Researcher: What stands out at this site is a histidine in a loop, right after a strand arginine and close to a second loop histidine. The target is a SixA phosphatase family protein from Myroides injenensis, and phosphatases of this family use a histidine in catalysis. The binder is a 67-residue helical minibinder.

Target sequence: MKKLILIRHAKSCWKTVSDDRNRPLSNRGVRDAHLISEELVKSNALPKKFIVWASPAKRAKETATIFGQNIDMNLDCIILNEDVYTFESNKLEDAIKKCKNEHDTLILFGHNDAITKFVNKFGNRTFDNLPTSSVVVIDFDTDNWKDINKGEILLTLMPRDLKSDEHKYN

Starting binder: NKGMEELMKYFETEEGQEVLFEFYQIFKKLSPEELKEIIKIIRENANELPLLVFLEMLTEILEDKEQ

Predicted structure:
Amino acid sequence: MKKLILIRHAKSCWKTVSDDRNRPLSNRGVRDAHLISEELVKSNALPKKFIVWASPAKRAKETATIFGQNIDMNLDCIILNEDVYTFESNKLEDAIKKCKNEHDTLILFGHNDAITKFVNKFGNRTFDNLPTSSVVVIDFDTDNWKDINKGEILLTLMPRDLKSDEHKYN
Amino acid sequence: NKGMEELMKYFETEEGQEVLFEFYQIFKKLSPEELKEIIKIIRENANELPLLVFLEMLTEILEDKEQ
């Protein structure tokens, strides 16, 4: 059994000119990342052992740092993986399939449209768009990352859904 | 794809950063329907057009408008 926890980076800041690699999170992105990572902890979807890959893009690295703080992991264990800095689902798929089989759980912080297309190809549901800070947890019935095929989506978290629940009863 | 890599390298230059920001300013003025149409075109032609880098920007803008 292989578990993939696939996370689109939080909302980035477009207030100033920056290159793509160094564009930081917006204040709202930071708040959404805290909200979603706290809900992920409450969900019991996190096993005790996992490997963490993050795109080296600043927005993804900052998202991974916020998640790491809230799940109480050693932040030095976040692995910056250049192969995950991609907008293409075929390249993301190739990167995921290279994960060593000693790791049963991979947490990956990456980008659209790579993430949305990957989830639509490998999950048992389809999405028009996975928004920033979304989390999708997929279980694959295999012992080898290279052999992943259609998996089961166990959890989806989106900021809109959590904010809606909070405001629903106010 | 080589076109996507070359475009990303361009956007790391000072000139490319200004171009990327100009696209943001243009796309921010578009309606949700116009944004959806551009997103659809890029998604349907991803193998021929190295424009997937714009989907992050376009979807973030659309997500804000649909809040």
């Amino acid at each position: 059994m292989k578990k993939l926890i696939l996370i689109r980076h939080a909302k980035s800041c477009w207030k100033t000119v920056s290159d793509d690699r160094n564009r930081p999170l917006s204040n709202r992105g930071v708040r959404d990342a805290h909200l979603i990572s706290e809900e992920l902890v409450k969900s019991n979807a996190l096993p005790k052992k996992f490997i963490v890959w993050a795109s080296p893009a600043k927005r993804a690295k900052e998202t991974a740092t916020i998640f790491g703080q809230n799940i109480d992991m050693n932040l030095d264990c976040i692995i910056l993986n250049e192969d995950v800095y991609t907008f293409e689902s075929n390249k993301l798929e190739d990167a995921i399939k290279k994960c060593k089989n000693e790791h049963d759980t991979l947490i990956l912080f990456g980008h659209n449209d790579a993430i949305t297309k990957f989830v639509n190809k490998f999950g048992n549901r389809t999405f028009d768009n996975l928004p920033t800070s979304s989390v999708v947890v997929i279980d694959f019935d295999t012992d080898n990352w290279k052999d992943i095929n259609k998996g089961e989506i166990l959890l989806t978290l989106m900021p809109r859904d959590l904010k809606s629940d909070e405001h629903k009863y106010n | 794809n080589k076109g996507m890599e070359e475009l990303m390298k361009y956007f790391e230059t000072e000139e490319g950063q200004e171009v990327l920001f100009e696209f943001y300013q243009i796309f921010k003025k578009l309606s949700p329907e116009e944004l959806k149409e551009i997103i659809k075109i890029i998604r349907e032609n991803a193998n021929e057009l190295p424009l997937l880098v714009f989907l992050e920007m376009l979807t973030e803008i659309l997500e804000d408008k649909e809040q």

Modeller: That histidine is the target's His9, with Arg8 before it and His111 nearby. Lys11, Ser12 and Trp14 follow on the same loop, and Phe87, Asp113 and Asn129 lie further out. Structures and binding outcomes here are all computed; nothing has been measured. The starting binder meets the site mainly with its second and fourth helices, while helices 1 and 3 add contacts at the edges. I call the best design so far the reference.

Researcher: Would the M4Q+Q17K mutant be preferred over the reference for engaging the target? Met4 is on helix 1 with no steady target contact, and Gln17 is on helix 2, against the target's Ser18 and Asp19.

Modeller: Yes, it is predicted to bind better. Gln4 now rests on the target's Glu88, and Lys17 keeps Ser18 and Asp19 while adding Val17. A positive lysine probably suits the neighbourhood of acidic Asp19, though the two substitutions come together and neither can take the credit alone. Both are carried forward, so the reference now has Gln4 and Lys17.

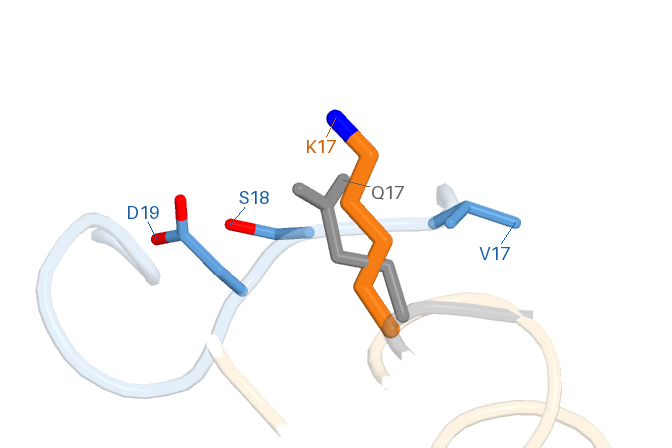
Close-up of Q17K with the target's Val17, Ser18 and Asp19; the old side chain is gray, the new one orange and the target's residues blue. Each close-up shows one of several predicted models, with close polar atoms joined by dashes; the discussion ignores those that don't recur across predictions.

Researcher: F21K: good or bad for binding? Phe21 is on helix 2, where its ring lies against the target's Thr16 and Val17.

Modeller: Bad, by prediction: the mutant ranks plainly below the reference. Lys21 keeps Val17 but loses Thr16. Elsewhere the binder's Met8 loses Tyr85, Glu18 loses Val17 and Glu56 loses its packing on His9, while Glu12 gains contact with Asp19. A charged chain is likely a poorer partner for nonpolar Val17 than an aromatic ring. Phe21 stays.

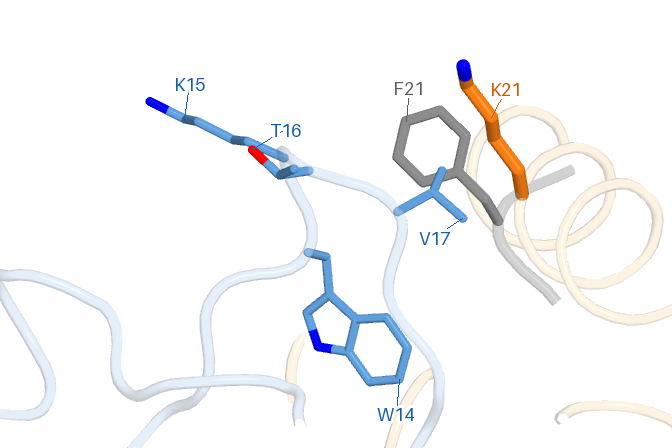
Close-up of F21K with the target's Trp14, Lys15, Thr16 and Val17.

Researcher: Does E60V make this binder a weaker binder of the target? Glu60 sits on helix 4, facing the loop with Lys11 and Ser12.

Modeller: Yes, much weaker in the predictions. Glu60 forms a salt bridge with the target's Lys11, hydrogen-bonds to both the side chain and the backbone of Ser12, and packs against Thr132. Val60 keeps only packing on Lys11. The binder's Glu56 shifts too: it gives up Arg8, Phe87 and His111 for Ser12 and Arg23, and ends up near the like-charged Asp20. The likely reason is that valine has neither the charge nor the polarity to replace glutamate here. The reference is unchanged.

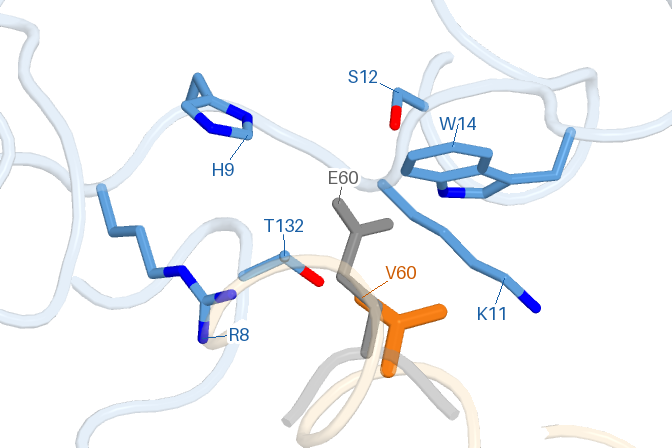
Close-up of E60V with the target's Arg8, His9, Lys11, Ser12, Trp14 and Thr132.

Researcher: Back on helix 2, is the F21Y mutant a stronger or weaker binder than the reference?

Modeller: Neither; it is predicted to be about on par. Tyr21 packs on the same Thr16 and Val17 as Phe21, and the only listed loss is the packing of the binder's Asp64 on Lys11. Keeping an aromatic ring seems to be enough here, and the added hydroxyl finds no listed partner. With no gain, Phe21 remains in the reference.

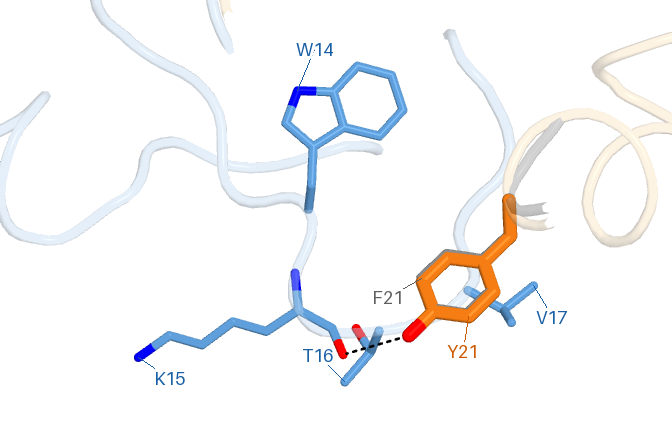
Close-up of F21Y with the target's Trp14, Lys15, Thr16 and Val17.

Researcher: What happens to binding if we go with R43Y+L55W? Arg43 is on helix 3 and Leu55 on helix 4, and both touch the target's Asp113.

Modeller: Binding is predicted to get far weaker. In the reference, Arg43 pairs with Asp113 through a salt bridge and hydrogen-bonds to Asn129 and to the backbone of Asp128, while Leu55 packs on Asp113. For the mutant, the model gives no placement reliable enough to read new contacts from. Uncharged tyrosine cannot replace the salt bridge, which may be part of the trouble, but the share owed to Trp55 is unknown. Neither substitution is kept.

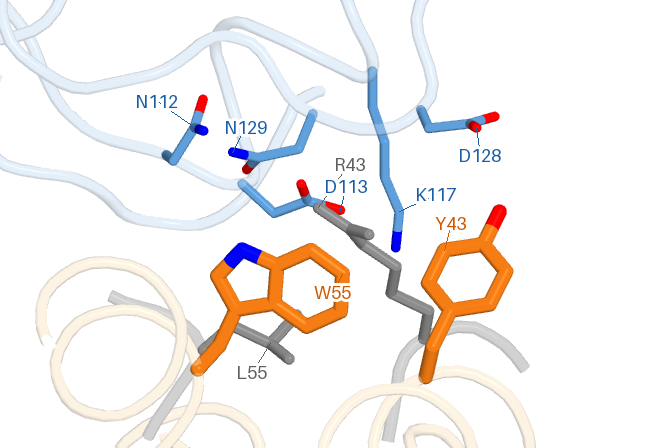
Close-up of R43Y+L55W with the target's Asn112, Asp113, Lys117, Asp128 and Asn129.

Researcher: For the E63Y mutant, what is the direction of any change in binding? Glu63 is near the end of helix 4, by the target's Arg8 and Pro131.

Modeller: Downward: binding is predicted to deteriorate, plainly though not drastically. Glu63 has a salt bridge with Arg8, hydrogen bonds to Asn129 and to the backbone of Thr132, and packing on Pro131. Tyr63 keeps only Pro131. The binder's Arg43 also loses Asn129, and its Glu56 loses the salt bridge with Arg8 and the packing on His111. Losing the negative charge beside Arg8 probably matters. Glu63 stays.

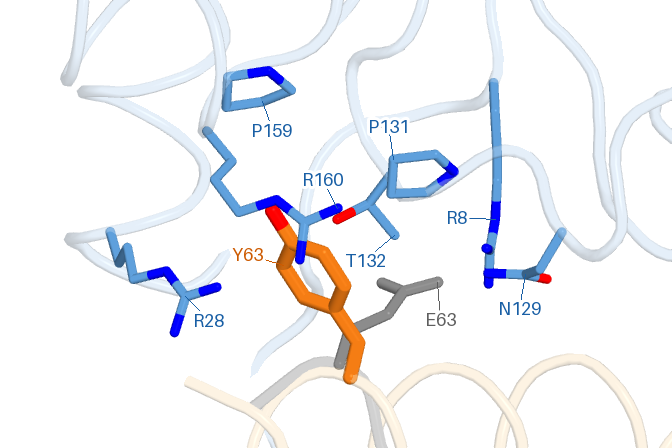
Close-up of E63Y with the target's Arg8, Arg28, Asn129, Pro131, Thr132, Pro159 and Arg160.

Researcher: Would the E56L mutant be preferred over the reference? Glu56 is on helix 4, beside the two histidines.

Modeller: No, the reference is predicted to bind far better. Glu56 makes a salt bridge with the target's Arg8, hydrogen-bonds to His9 and His111, and packs on both histidines, Phe87 and Asn112. Leu56 has no trustworthy modelled position, so its contacts can't be described. Leucine can offer neither the charge nor the hydrogen bonds, which is the likeliest reason for the drop. Glu56 is retained.

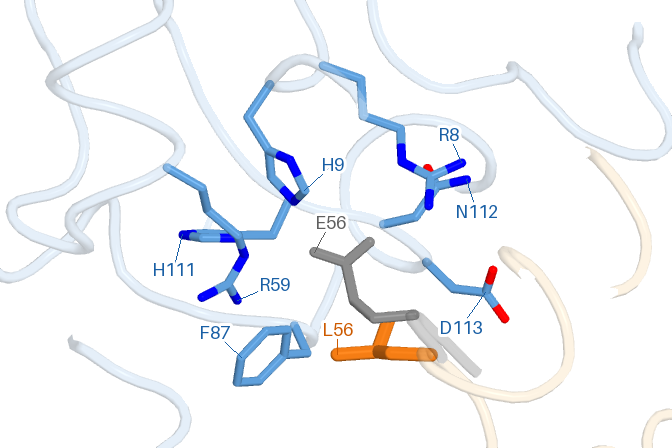
Close-up of E56L with the target's Arg8, His9, Arg59, Phe87, His111, Asn112 and Asp113.

Researcher: L52I+E56A: good or bad for binding? Leu52, one turn before Glu56 on helix 4, packs on the target's Phe87 and Glu88.

Modeller: Bad, and by a large predicted margin. Ile52 keeps Phe87 but loses Glu88. Ala56 has only marginal contact with Arg8 and Trp14, and the other Glu56 contacts vanish. The binder's Glu60 picks up Trp14, while Gln4 loses Glu88. Small, uncharged alanine probably leaves Arg8 and the histidines unsatisfied, though the effect of Ile52 is not isolated. The reference stands.

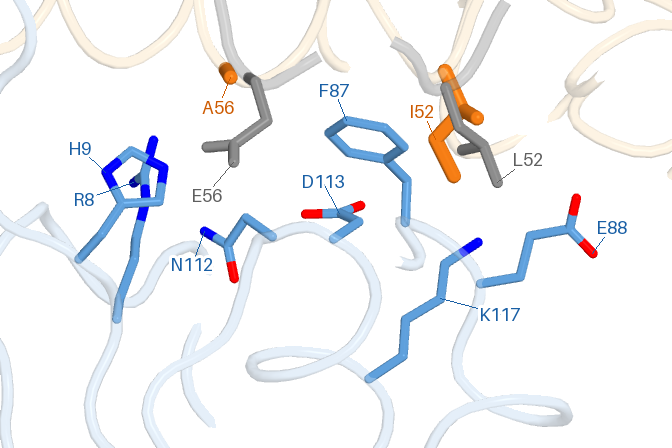
Close-up of L52I+E56A with the target's Arg8, His9, Phe87, Glu88, Asn112, Asp113 and Lys117.

Researcher: Does L52V+E60P make this a weaker binder? It changes Leu52 again, along with the glutamate that faces Lys11 and Ser12.

Modeller: Yes, far weaker by prediction. The reference has Leu52 on Phe87 and Glu88, and Glu60 bound to Lys11 and Ser12 and packed on Thr132. With Val52 and Pro60, neither new side chain is placed with confidence. Proline has no charge to offer Lys11, a plausible contributor, but Val52 changes at the same time. Both original residues stay.

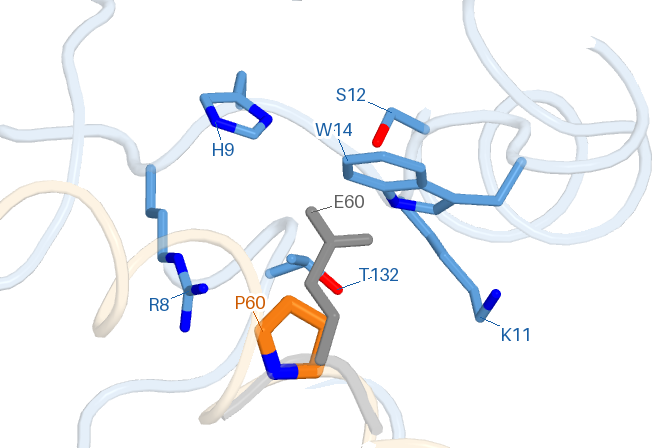
Close-up of E60P with the target's Arg8, His9, Lys11, Ser12, Trp14 and Thr132.

Researcher: Is the K17R+L52M mutant a stronger or weaker binder than the reference? Lys17 lies along Val17, Ser18 and Asp19 of the target, and Leu52 along Phe87 and Glu88.

Modeller: Weaker, with a large predicted drop. The model is unsure where Arg17 and Met52 sit, so there are no new contacts to compare. Arginine keeps the positive charge and methionine is still nonpolar, so nothing in the contacts explains so big a loss. Lys17 and Leu52 remain.

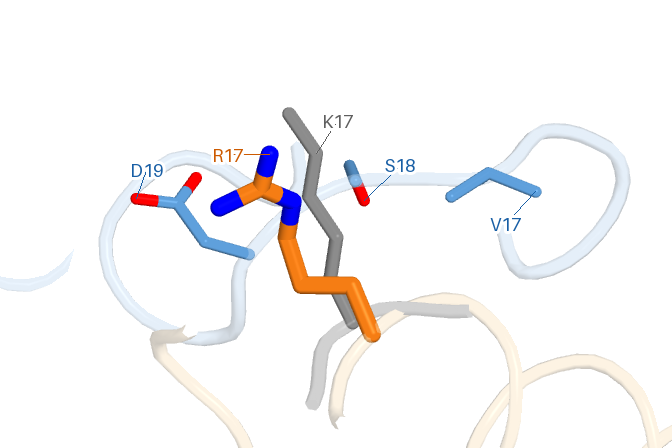
Close-up of K17R with the target's Val17, Ser18 and Asp19.

Researcher: What happens to binding if we go with K17Q+Y24V? The first restores the starting residue, and the second replaces a helix 2 tyrosine that packs on the target's Trp14.

Modeller: Binding is predicted to become far weaker. Neither Gln17 nor Val24 gets a dependable position. The starting binder also has Gln17, there with a readable interface, so suspicion leans towards Val24, which is smaller and has no aromatic ring to set against Trp14. That is only an inference, since the pair is not separated. The reference keeps Lys17 and Tyr24.

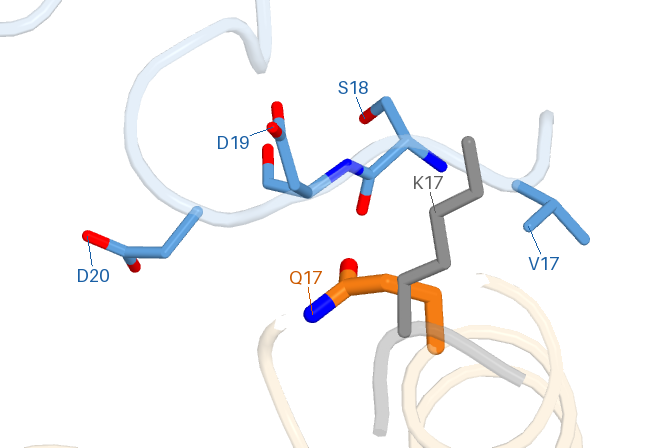
Close-up of K17Q with the target's Val17, Ser18, Asp19 and Asp20.

Researcher: For the F21L+E63K mutant, which way does binding move? Phe21 packs on Thr16 and Val17, and Glu63 pairs with Arg8.

Modeller: Downward, by a large predicted amount. The modelled positions of Leu21 and Lys63 are both too uncertain to interpret. Lys63 would put a positive charge where the reference has a negative one facing the target's Arg8, a likely source of harm. How much Leu21 adds cannot be told. The reference is unchanged.

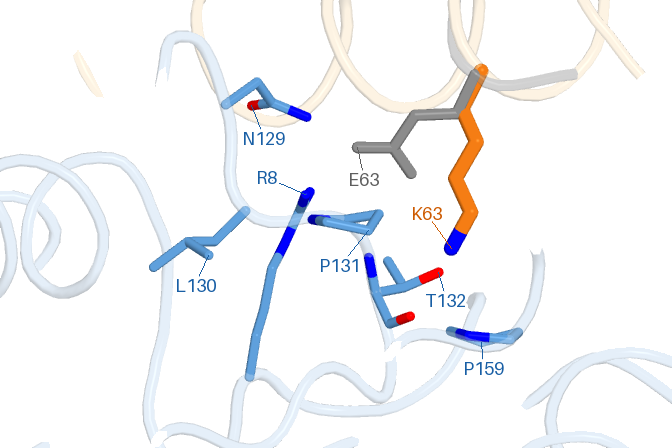
Close-up of E63K, laid onto the earlier design's pose, with the target's Arg8, Asn129, Leu130, Pro131, Thr132 and Pro159.

Researcher: Would the E56D mutant be preferred over the reference? It shortens the acidic side chain beside His9 and His111.

Modeller: Yes, it is predicted to bind better. Asp56 keeps the salt bridge with the target's Arg8, adds one with Arg59, and still hydrogen-bonds to both histidines and packs on His9 and Phe87. Its backbone also hydrogen-bonds to Arg8. Some contacts go: Glu56's packing on His111 and Asn112, and, elsewhere on the binder, Glu18 on Val17, Arg43's hydrogen bond to Asn129 and Asp64's packing on Lys11. Keeping the negative charge while gaining a second arginine partner probably outweighs those losses. As a single substitution, E56D earns the credit itself, and the reference now carries Asp56 with Gln4 and Lys17.

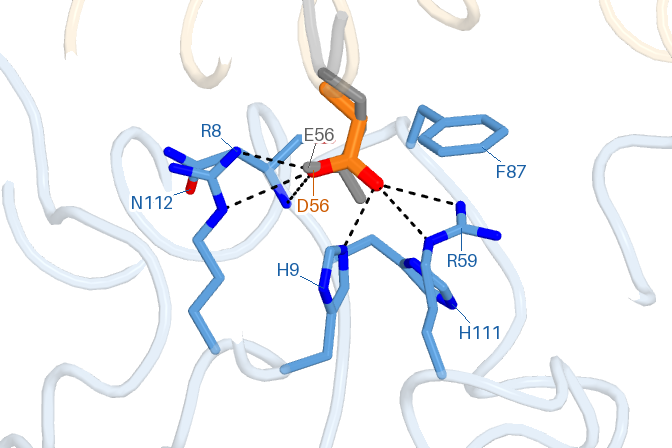
Close-up of E56D with the target's Arg8, His9, Arg59, Phe87, His111 and Asn112.

Researcher: V53N+E60L: good or bad for binding? Val53 is on helix 4 against the target's Phe87, and Glu60 faces Ser12.

Modeller: Bad, with a large predicted loss. Asn53 still packs on Phe87. Leu60 packs on Lys11 but loses the hydrogen bonds to Ser12 and Trp14 and the packing on Thr132. At the edges, the binder's Asn1 loses a backbone hydrogen bond to Glu88, and Glu12 a salt bridge with Arg21. Nonpolar leucine cannot replace glutamate's hydrogen bonds, the likelier cause, though Asn53 may contribute. The reference holds.

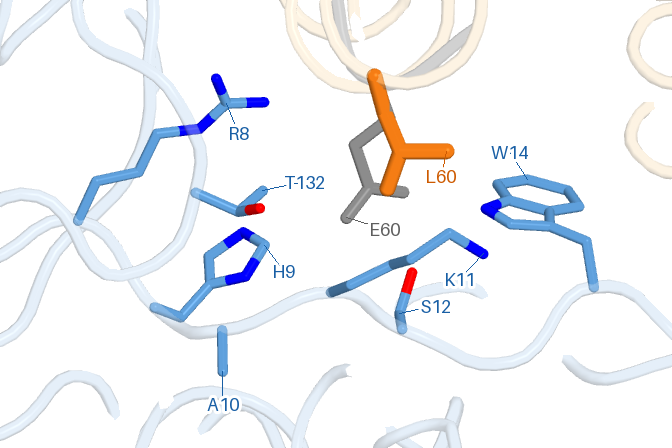
Close-up of E60L with the target's Arg8, His9, Ala10, Lys11, Ser12, Trp14 and Thr132.

Researcher: Does Y24R+D64L make this a weaker binder? Tyr24 packs on Trp14, and Asp64, near the end of helix 4, pairs with the target's Lys11 and Arg28.

Modeller: Yes, far weaker by prediction. Arg24 still packs on Trp14. Leu64 touches Lys11, but the salt bridges with Lys11 and Arg28 are gone, as is Asn1's backbone hydrogen bond to Glu88. Losing a negative charge between two positive residues is a reasonable explanation, but Arg24 also removes an aromatic ring, and the two effects are not separated. Tyr24 and Asp64 stay.

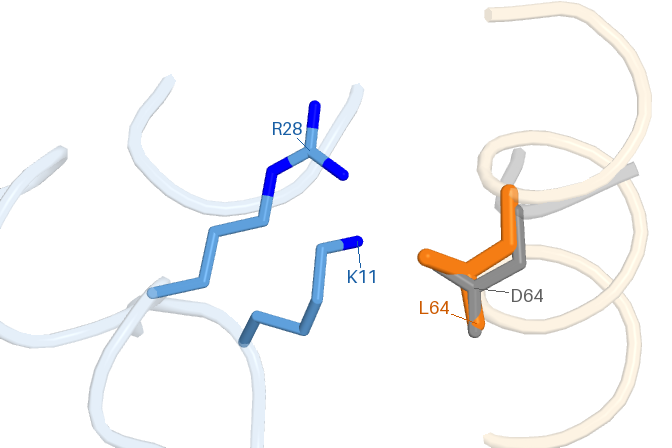
Close-up of D64L with the target's Lys11 and Arg28.

Researcher: Is the M8K+D56L mutant stronger or weaker than the reference? Met8, on helix 1, packs on the target's Tyr85 and Phe87, and Asp56 sits among the arginines and histidines.

Modeller: Weaker, by a wide predicted margin. No reliable contacts can be read for Lys8 or Leu56. Leucine removes the charge that pairs with Arg8 and Arg59, in keeping with the poor prediction for leucine when it replaces Glu56 alone. Whether Lys8 does harm of its own stays open. Met8 and Asp56 are kept.

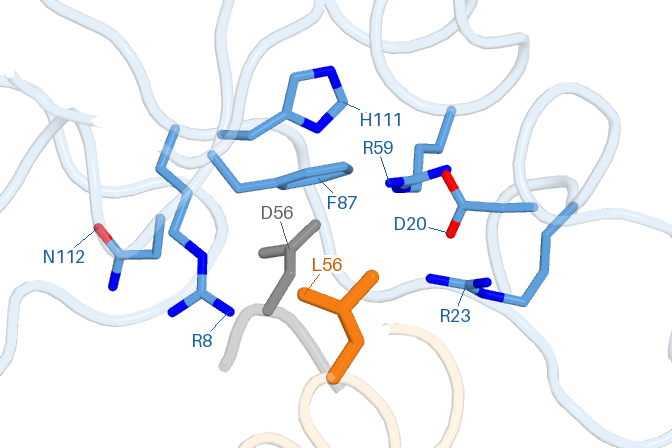
Close-up of D56L with the target's Arg8, Asp20, Arg23, Arg59, Phe87, His111 and Asn112.

Researcher: What happens to binding if we go with L20F+A46E? Leu20 is on helix 2 against the target's Trp14 and Asp20, while Ala46 is in a loop with no steady contact.

Modeller: It is predicted to improve. Phe20 packs on the same Trp14 and Asp20, and Glu46 forms a new salt bridge with the target's Lys117. That opposite-charge pairing is a plausible source of the gain, but Phe20 may share in it. Asn1's hydrogen bond to Glu88 and Glu12's salt bridge with Arg21 disappear here too, so losing them need not be costly. Both substitutions join the reference.

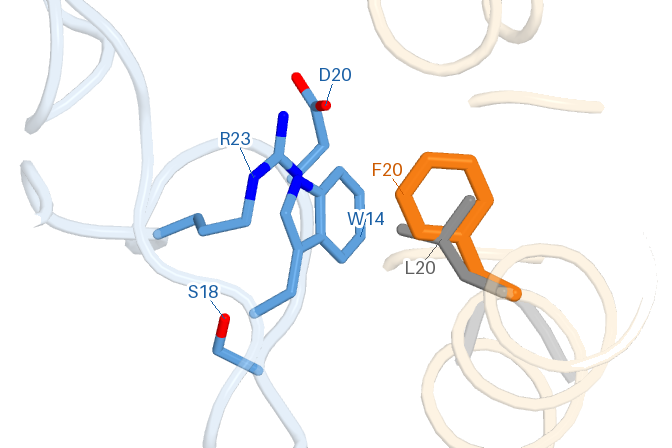
Close-up of L20F with the target's Trp14, Ser18, Asp20 and Arg23.

Researcher: For the R43K+L55R mutant, what is the direction of any change? It moves the arginine next to Asp113 from helix 3 to helix 4 and leaves a lysine behind.

Modeller: Downward, and steeply, in the predictions. Lys43 has only slight contact with Asp113 and loses both the salt bridge and the hydrogen bond to the backbone of Asp128. Arg55 does form a salt bridge with Asp113. Elsewhere, Gln4 loses Glu88, and Asp56 loses its packing on His9 and its hydrogen bond to His111. A positive charge at position 43 is apparently not enough by itself, though Arg55 may add to the damage. The reference does not change.

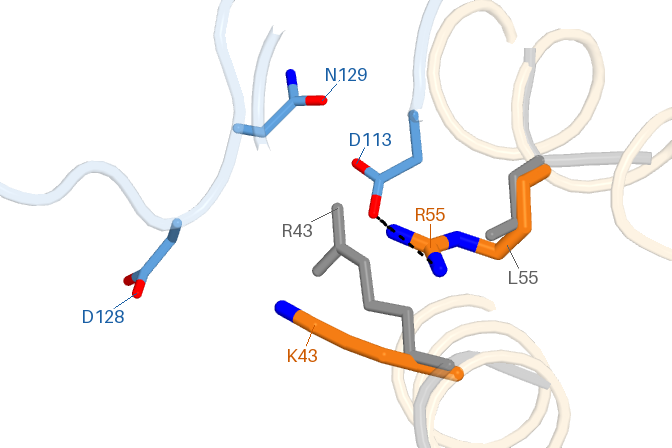
Close-up of R43K+L55R with the target's Asp113, Asp128 and Asn129.

Researcher: Which design is the overall best, then?

Modeller: The reference with M4Q, Q17K, L20F, A46E and E56D, which is predicted to bind far better than the starting binder.

Best design: NKGQEELMKYFETEEGKEVFFEFYQIFKKLSPEELKEIIKIIRENENELPLLVFLDMLTEILEDKEQ

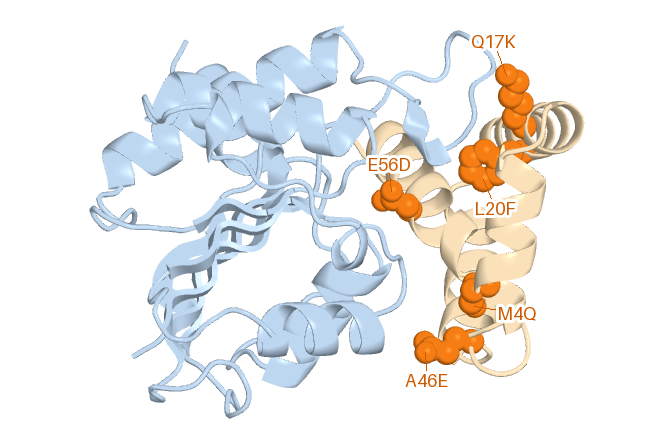
The whole final complex, with the target pale blue, the binder pale orange and the side chains that differ from the start shown as orange spheres.

Researcher: What does this target want from a binder?

Modeller: Above all, the predictions favor acidic side chains on helix 4 facing the target's positive and polar centre. Position 56 wants a negative charge, with aspartate preferred to glutamate beside Arg8, Arg59, His9 and His111; leucine there is predicted to be very costly. Position 60 wants glutamate for Ser12 and Lys11: valine alone is heavily penalised, and proline and leucine fare badly in pairs. Position 63 also favors glutamate, near Arg8 and Asn129. Aspartate at 64 looks useful, but its only replacement is tested alongside another change.

On helix 3, arginine at 43 suits Asp113 and the backbone of Asp128. Both tyrosine and lysine there come with large predicted losses, each time with a change at 55 as well.

Helix 2 supplies the aromatic side. Position 21 accepts phenylalanine or tyrosine about equally against Thr16 and Val17, but not lysine. Tyrosine at 24 is the safer choice against Trp14, on paired evidence only. Lysine at 17, phenylalanine at 20 and glutamate at 46, facing Lys117, all arrive in favorable pairs, so their separate worth is unproven.

Leucine at 52 is best left alone for now: isoleucine, valine and methionine all appear in poor pairs, but none is tested by itself. The main things to avoid are nonpolar residues in place of the helix 4 acids, and a positive charge facing Arg8.